# Side chains at the interface of an IscA minibinder

The starting design is a 71-residue minibinder that lays three strands against the Fe-S cluster assembly iron-binding protein IscA from Micromonosporaceae.

Target: MLMLTDPAVTAVRNLTHQPNAPEGAGLRIATDPTRGALTLTVTPAPWTGDAVIDTEGARLFLDAEAATMLDDKALDVATDAEGRMEFRVGEQPV

Starting design: SLQAQEVYLYQDGIRQFYQIFFYEDEDGDFIVLFSFPAKVNDKTDIKAVRKEALAWGKEQAKKYLEEKAAQ

Structure prediction before any mutation:
Amino acid sequence: MLMLTDPAVTAVRNLTHQPNAPEGAGLRIATDPTRGALTLTVTPAPWTGDAVIDTEGARLFLDAEAATMLDDKALDVATDAEGRMEFRVGEQPV
Amino acid sequence: SLQAQEVYLYQDGIRQFYQIFFYEDEDGDFIVLFSFPAKVNDKTDIKAVRKEALAWGKEQAKKYLEEKAAQ
């Protein structure tokens, strides 16, 4: 199962708990075959068949391929002073 | 109003830029506009990428309002 670091939990909560956002919103991670990479969006709900991860109110929705790809990974994040976020997919700690 | 958040994803040596847009219309209806992904590196003119992504997001919000009004 994809592991979220504490900074990643905070970042996902910040992206999805906007004052005017739907209550069930989450960060959706999906595969994009045209770009050969993962894609990130915020959606009001998971799509049918998505895996759902809820870590302390940080909601992630993963399509089936992304859920498999990220099963042994960790999601980390760094945020700069201007509020720019960089999510990083890496190996889980041993 | 249209609000945007810059987000990057780094995986396997590849960095992608995203803009996630949050829009609340005058009726109080809330929509989330999907990102505009782009591959970026240290040589990328990031200001140009940001400008293009913002223009794209504004166009998507406009299309949403036009479709809503047509219903």
């Amino acid at each position: 199962m994809l592991m979220l670091t504490d900074p990643a939990v905070t970042a996902v909560r910040n992206l999805t708990h906007q004052p005017n956002a739907p209550e069930g919103a989450g960060l959706r991670i999906a595969t994009d075959p045209t770009r050969g990479a993962l894609t990130l969006t915020v959606t009001p709900a998971p799509w049918t068949g998505d895996a759902v991860i809820d870590t302390e109110g940080a909601r992630l929705f993963l399509d089936a391929e992304a859920a498999t790809m990220l099963d042994d990974k960790a999601l980390d994040v760094a945020t700069d002073a201007e509020g720019r976020m960089e999510f990083r997919v890496g190996e889980q700690p041993v | 109003s249209l609000q945007a958040q810059e987000v990057y994803l780094y995986q396997d040596g590849i960095r992608q830029f995203y803009q996630i847009f949050f829009y609340e219309d005058e009726d109080g209806d809330f929509i989330v506009l999907f990102s505009f992904p782009a591959k970026v590196n240290d040589k990328t003119d990031i200001k140009a990428v940001r400008k293009e992504a913002l223009a794209w997001g504004k166009e998507q919000a406009k299309k949403y309002l036009e479709e809503k009004a047509a219903q």

The binder's first strand pairs with the target through backbone hydrogen bonds to M85, F87 and V89. Its second and third strands cover target residues L38 to V42 and reach the target loop around N20. All structures and binding outcomes here are predictions from modeled complexes, not measurements. Each mutant is compared with its parent, the best design so far.

## 1. V7E

How does glutamate fare at this first-strand position?

V7E is a far poorer predicted binder. The parent's valine rests against target L15 and F87, and burying a charge among these nonpolar side chains is probably costly. The mutant cannot be placed reliably on the target.

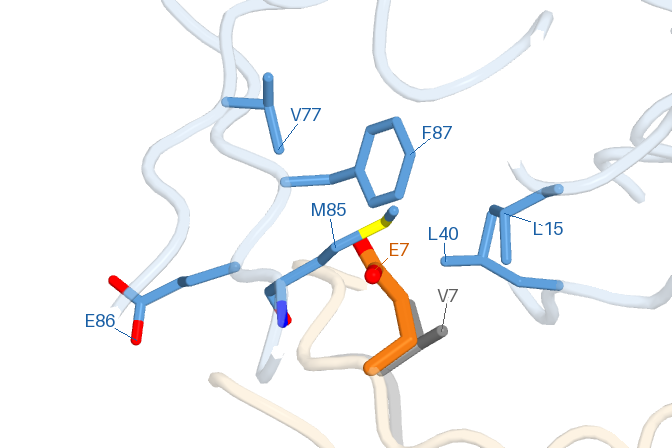
V7E laid onto the parent's pose, with the old side chain gray, the new one orange, and target residues including L15 and F87 blue. Dashes in these pictures mark polar contacts in a single prediction; some don't hold up in repeat predictions, and the text doesn't count them.

## 2. Y8F+R15K

What follows from two conservative substitutions on neighboring strands?

Predicted binding is reduced, and the mutant's pose is uncertain. In the parent, Y8 lies against target R84 and E86, while R15 forms a salt bridge with E86. Either the tyrosine hydroxyl or arginine's broad charged tip may matter, but the pair does not separate them.

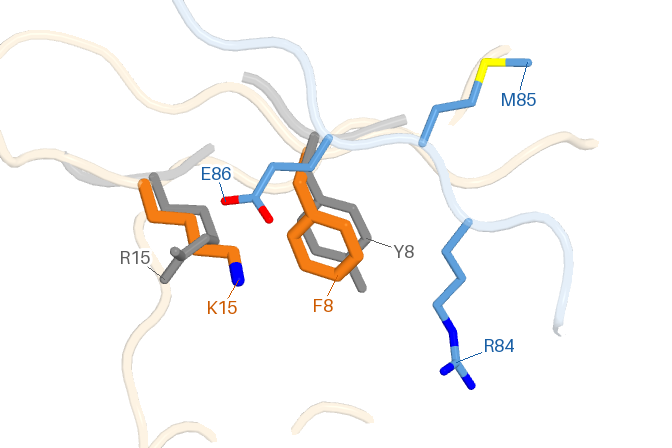
Y8F+R15K beside target R84, M85 and E86.

## 3. S35N

Can asparagine stand in for this third-strand serine?

S35N is a poorer predicted binder. Serine hydrogen-bonds to the backbone of target L40. The longer amide may not fit that spacing, though there is no dependable mutant pose to check.

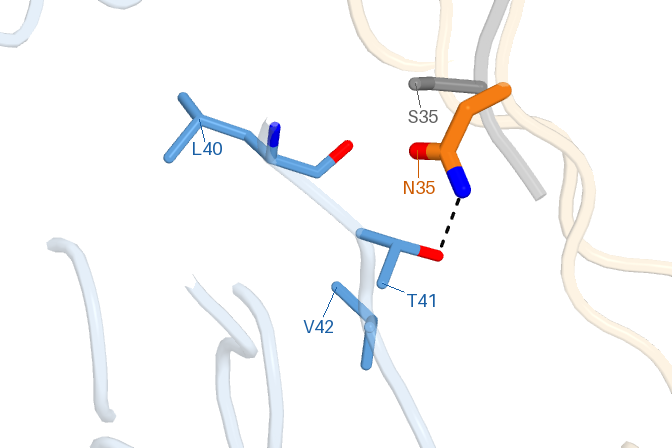
S35N with target L40, T41 and V42.

## 4. F30R

What does arginine do in place of this third-strand ring?

It reduces predicted binding. Binder F30 leans on N20 and A21 in the target loop, which may suit a flat, uncharged ring better than a flexible cation. Where the arginine would settle is unclear.

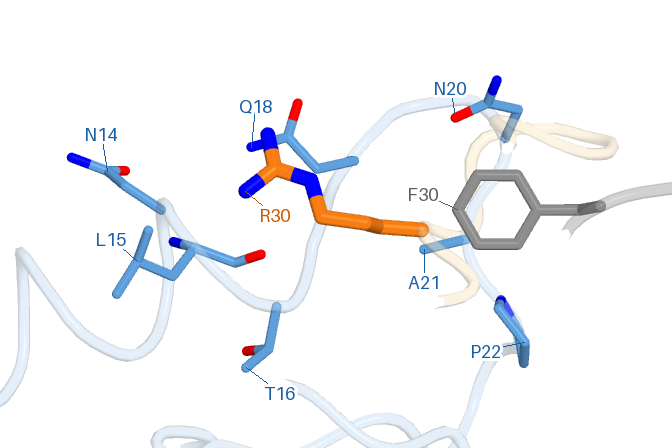
F30R laid onto the parent's pose, near target Q18, N20, A21 and P22.

## 5. F30E+R50E

How do glutamates in the third strand and the helix affect the design?

Predicted binding is greatly reduced, with no clear docking arrangement. Binder R50 sits near the like-charged target R84, so reversing its charge should in principle relieve repulsion. Losing the F30 ring from target N20 and A21 may outweigh any relief, consistent with F30R, but neither glutamate is tested alone.

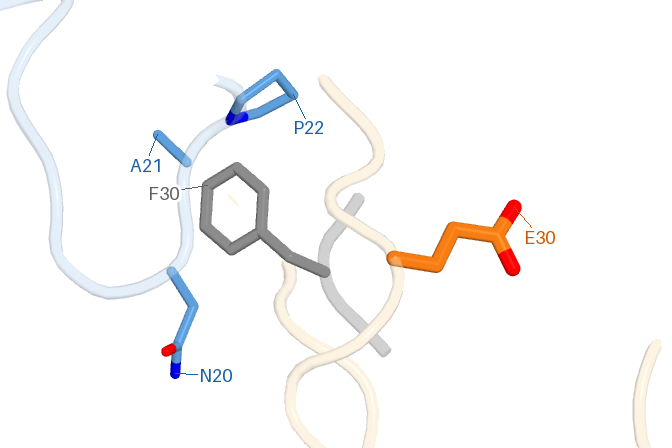
F30E next to target N20, A21 and P22.

## 6. R15N+Y18N

What happens when two second-strand residues become asparagine?

The mutant is a much poorer predicted binder. Asparagine cannot reproduce the salt bridge from R15 to target E86. It also lacks the ring of Y18, which covers target T39 and L40 while its hydroxyl bonds to the L38 backbone. Both losses could contribute, although the new contacts are unresolved.

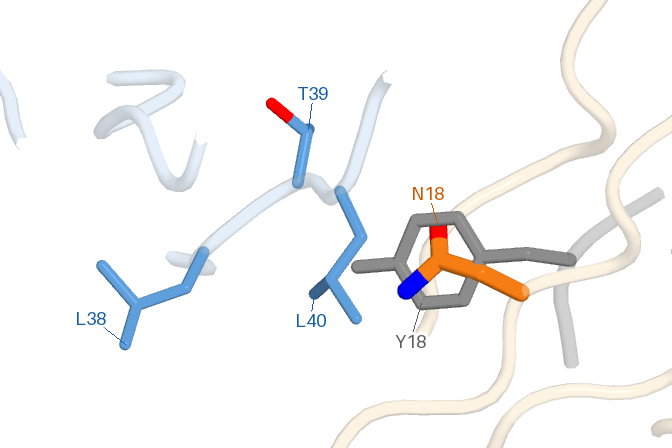
Y18N alongside target L38, T39 and L40.

## 7. E6Q+Q11M

Does this pair of first-strand substitutions shift the prediction?

Predicted binding is essentially unchanged, and the parent stays. Binder Q6 gives up the salt bridge to target R84 and only grazes R84 and M85, while M11 meets target L38 and V89 as glutamine does. Binder Q16 also loses its bond to the L38 backbone. Either these losses cost little, or the more hydrophobic methionine offsets them.

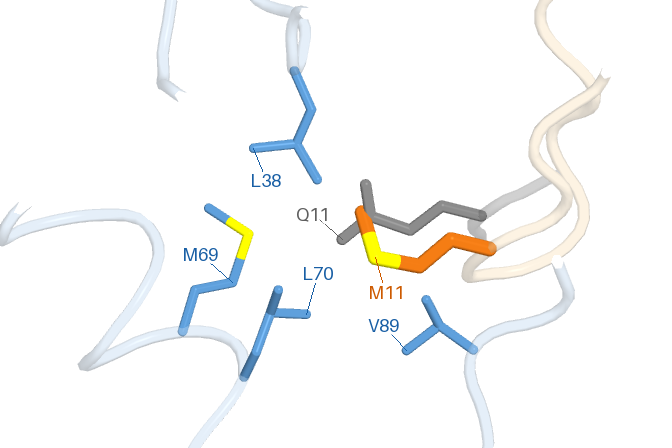
Q11M among target L38, M69, L70 and V89.

## 8. L9I+F22Y

What comes of pairing a leucine isomer with an added hydroxyl?

The result is a poorer predicted binder with an uncertain pose. Binder L9 nestles among target L38, L40 and F87, and F22, on the second strand, touches target Q18 and V42. Isoleucine's earlier branch may fit less well, or the hydroxyl may be awkward to accommodate.

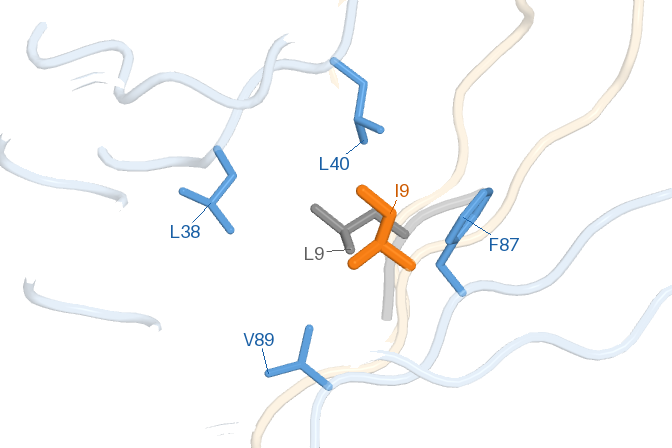
L9I with target L38, L40, F87 and V89.

## 9. L9V+E24D

What if two side chains each lose one carbon?

Predicted binding drops sharply, and no reliable complex emerges. Valine may underfill the hydrophobic patch that L9 occupies. Aspartate may fall short of target N20, which the parent's second-strand E24 touches and hydrogen-bonds. Either shortening could be responsible.

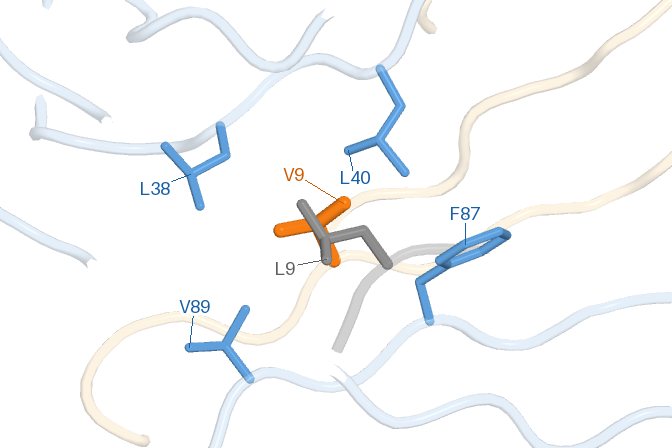
L9V facing target L38, L40, F87 and V89.

## 10. E6M

How does methionine alone fare at binder position 6?

Predicted binding is reduced, leaving the pose in doubt. Methionine cannot form glutamate's salt bridge with target R84. Since E6Q+Q11M loses that bridge at no net cost, a polar side chain may be enough here, unless Q11M compensates in that mutant.

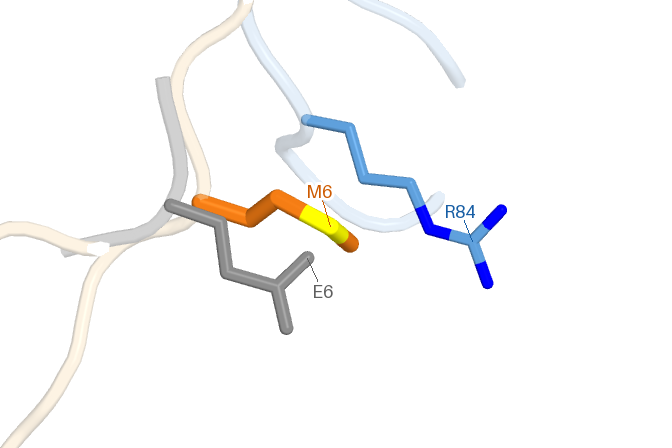
E6M beside target R84.

## 11. Q5H+I20Y

What is the effect of adding rings to the first and second strands?

This mutant is a far poorer predicted binder. In the parent, Q5 touches target L15 and bonds to the G83 backbone, while I20 rests on target V42. Histidine may miss that bond, or tyrosine may crowd the interface; the mutant's placement is too uncertain to tell.

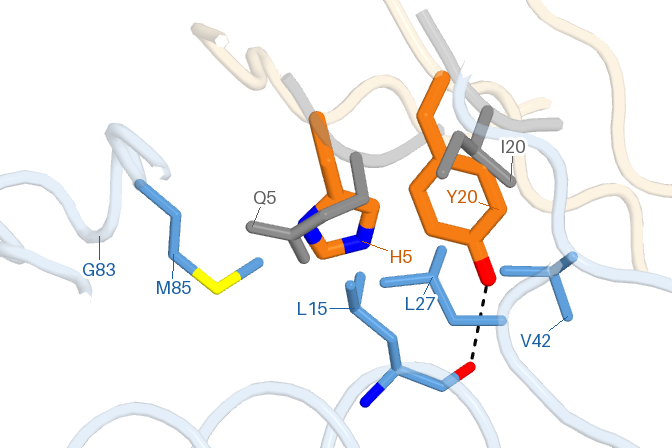
Q5H+I20Y with target L15, L27, V42, G83 and M85.

## 12. Q5I+Y8F

How does the design respond to a less polar first strand?

Predicted binding is strongly reduced, with no settled pose. Isoleucine cannot make the side-chain bond from Q5 to target G83, and phenylalanine removes a hydroxyl near target R84 and E86. Both mutants containing Y8F fare poorly, which casts suspicion on it without isolating it.

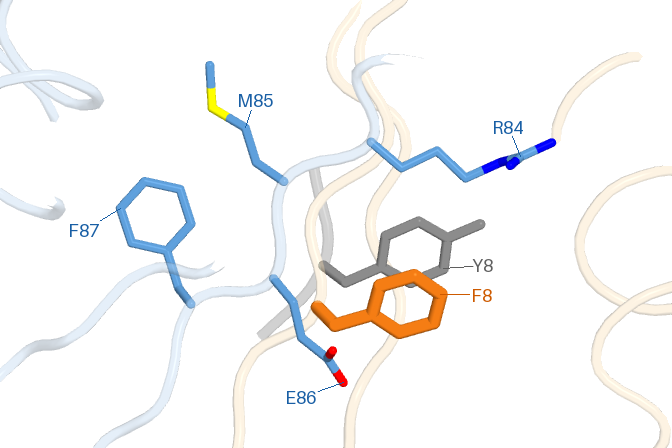
Y8F against target R84, M85, E86 and F87.

## 13. Y18F

What does removing this second-strand hydroxyl do?

Y18F is a far better predicted binder and becomes the parent. The ring still covers target T39 and L40, the hydrogen bond to the L38 backbone disappears, and binder S35 gains contact with target T41. Plausibly, that bond does not repay the cost of stripping water from the hydroxyl.

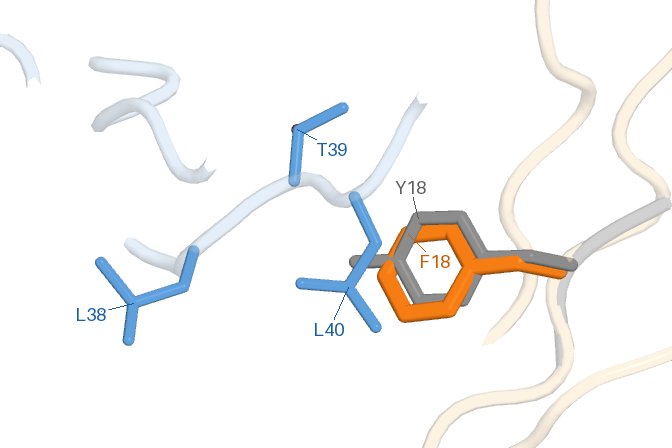
Y18F near target L38, T39 and L40.

## 14. D29N

Does neutralizing this third-strand aspartate matter?

Predicted binding stays about level with the Y18F parent, which is retained. Neither aspartate nor asparagine makes a lasting target contact here, which fits the lack of effect.

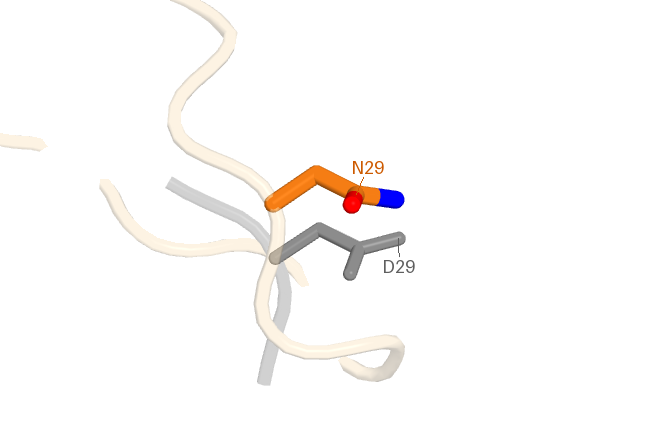
D29N, with no target residue close enough to be drawn.

## 15. D29N+F34G

What happens when D29N is joined by a glycine in the same strand?

Predicted binding improves, and both substitutions carry forward. Binder position 29 still has no steady contact, and position 34 only brushes target T41 before and after. Because D29N alone is neutral, F34G probably drives the gain, though the contacts do not explain it.

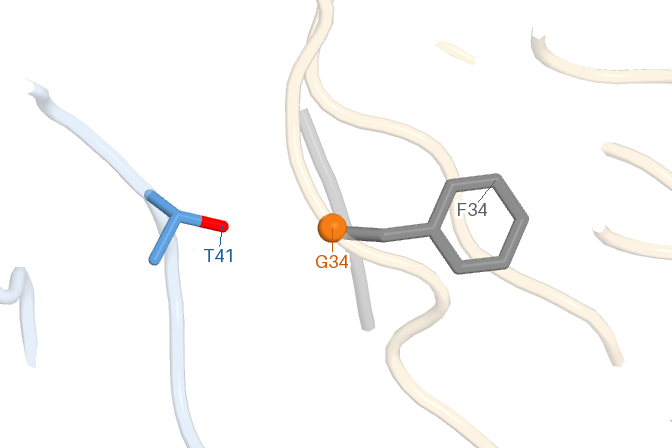
F34G next to target T41.

## 16. D27K+V32P

How do a loop lysine and a third-strand proline fare together?

They give a better predicted binder, which becomes the parent. Where V32 touches only target V42, P32 spreads across V42, T43 and P44. K27 just reaches target N20, whereas D27 has no steady partner.

Elsewhere, binder V7 gains contact with target M85 and S35 gains a backbone hydrogen bond to target T41, while binder Y10 and F30 lose contact with target E86 and N20, respectively. Proline's broader packing is a plausible cause, but the charge reversal may contribute.

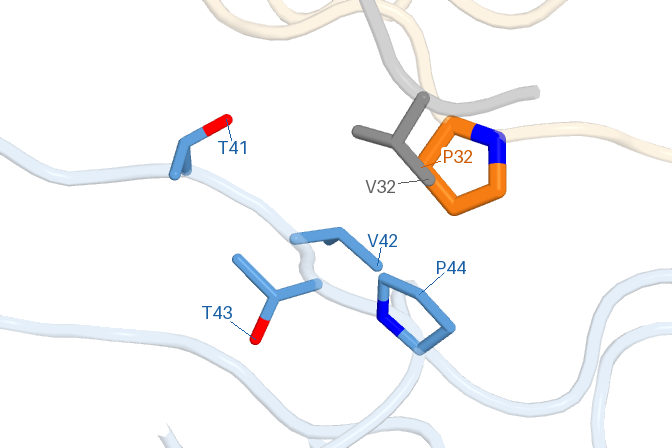
V32P along target T41, V42, T43 and P44.

## 17. F18Q

Can glutamine take over at binder position 18?

Predicted binding is greatly reduced, so the parent stays. The glutamine bonds to the backbone of target L38 and L40 but gives up the ring's packing against T39 and L40. Binder V7, L9 and Q16 also lose contacts with target M85, L40 and R35, respectively, although Y10 gains target E86 and R88 and I20 gains L40. As with Y18F, nonpolar coverage appears to be worth more here than hydrogen bonds.

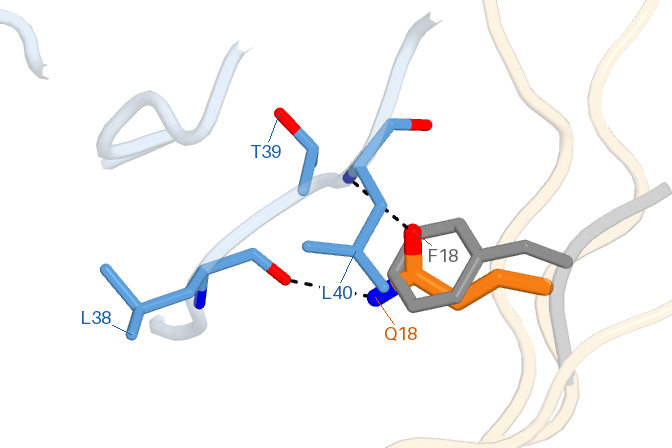
F18Q with target L38, T39 and L40.

## What IscA wants from a binder

The best design is mutant 16, which carries Y18F+D27K+D29N+V32P+F34G. It is a far better predicted binder than the starting design, and its interface is modeled with confidence.

Final design: SLQAQEVYLYQDGIRQFFQIFFYEDEKGNFIPLGSFPAKVNDKTDIKAVRKEALAWGKEQAKKYLEEKAAQ

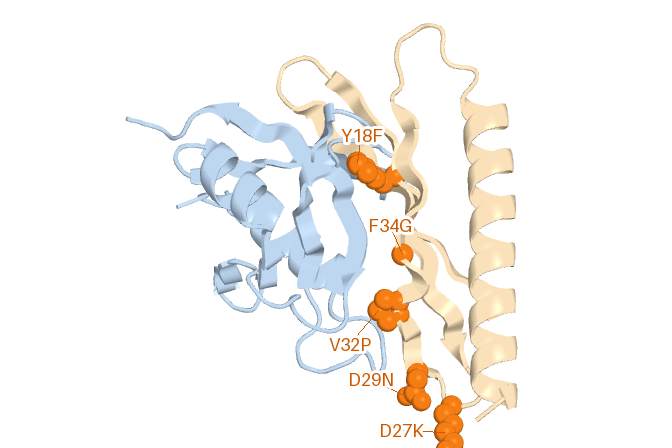
The final complex, with the target pale blue, the binder pale orange, and side chains that differ from the start as orange spheres.

The predictions favor a binder strand paired with the target backbone from M85 to V89, supported by closely fitted nonpolar side chains. Binder V7 meets target L15, M85 and F87, and L9 meets target L38, L40 and F87. The clearest preference is for phenylalanine at binder position 18, over target T39 and L40.

Around this core, they favor a small serine at binder position 35 for the target L40 backbone, a ring at 30 by the target loop, and probably a polar residue at 6 beside target R84. Evidence from paired substitutions supports proline at 32 together with lysine at 27, and glycine at 34. Less directly, it supports keeping binder Q5, Y8, R15, I20, F22 and E24.

The predictions argue against charged residues at binder positions 7 and 30, polar groups at 18, asparagine at 35 and methionine at 6. More tentatively, they also disfavor beta-branched replacements for L9.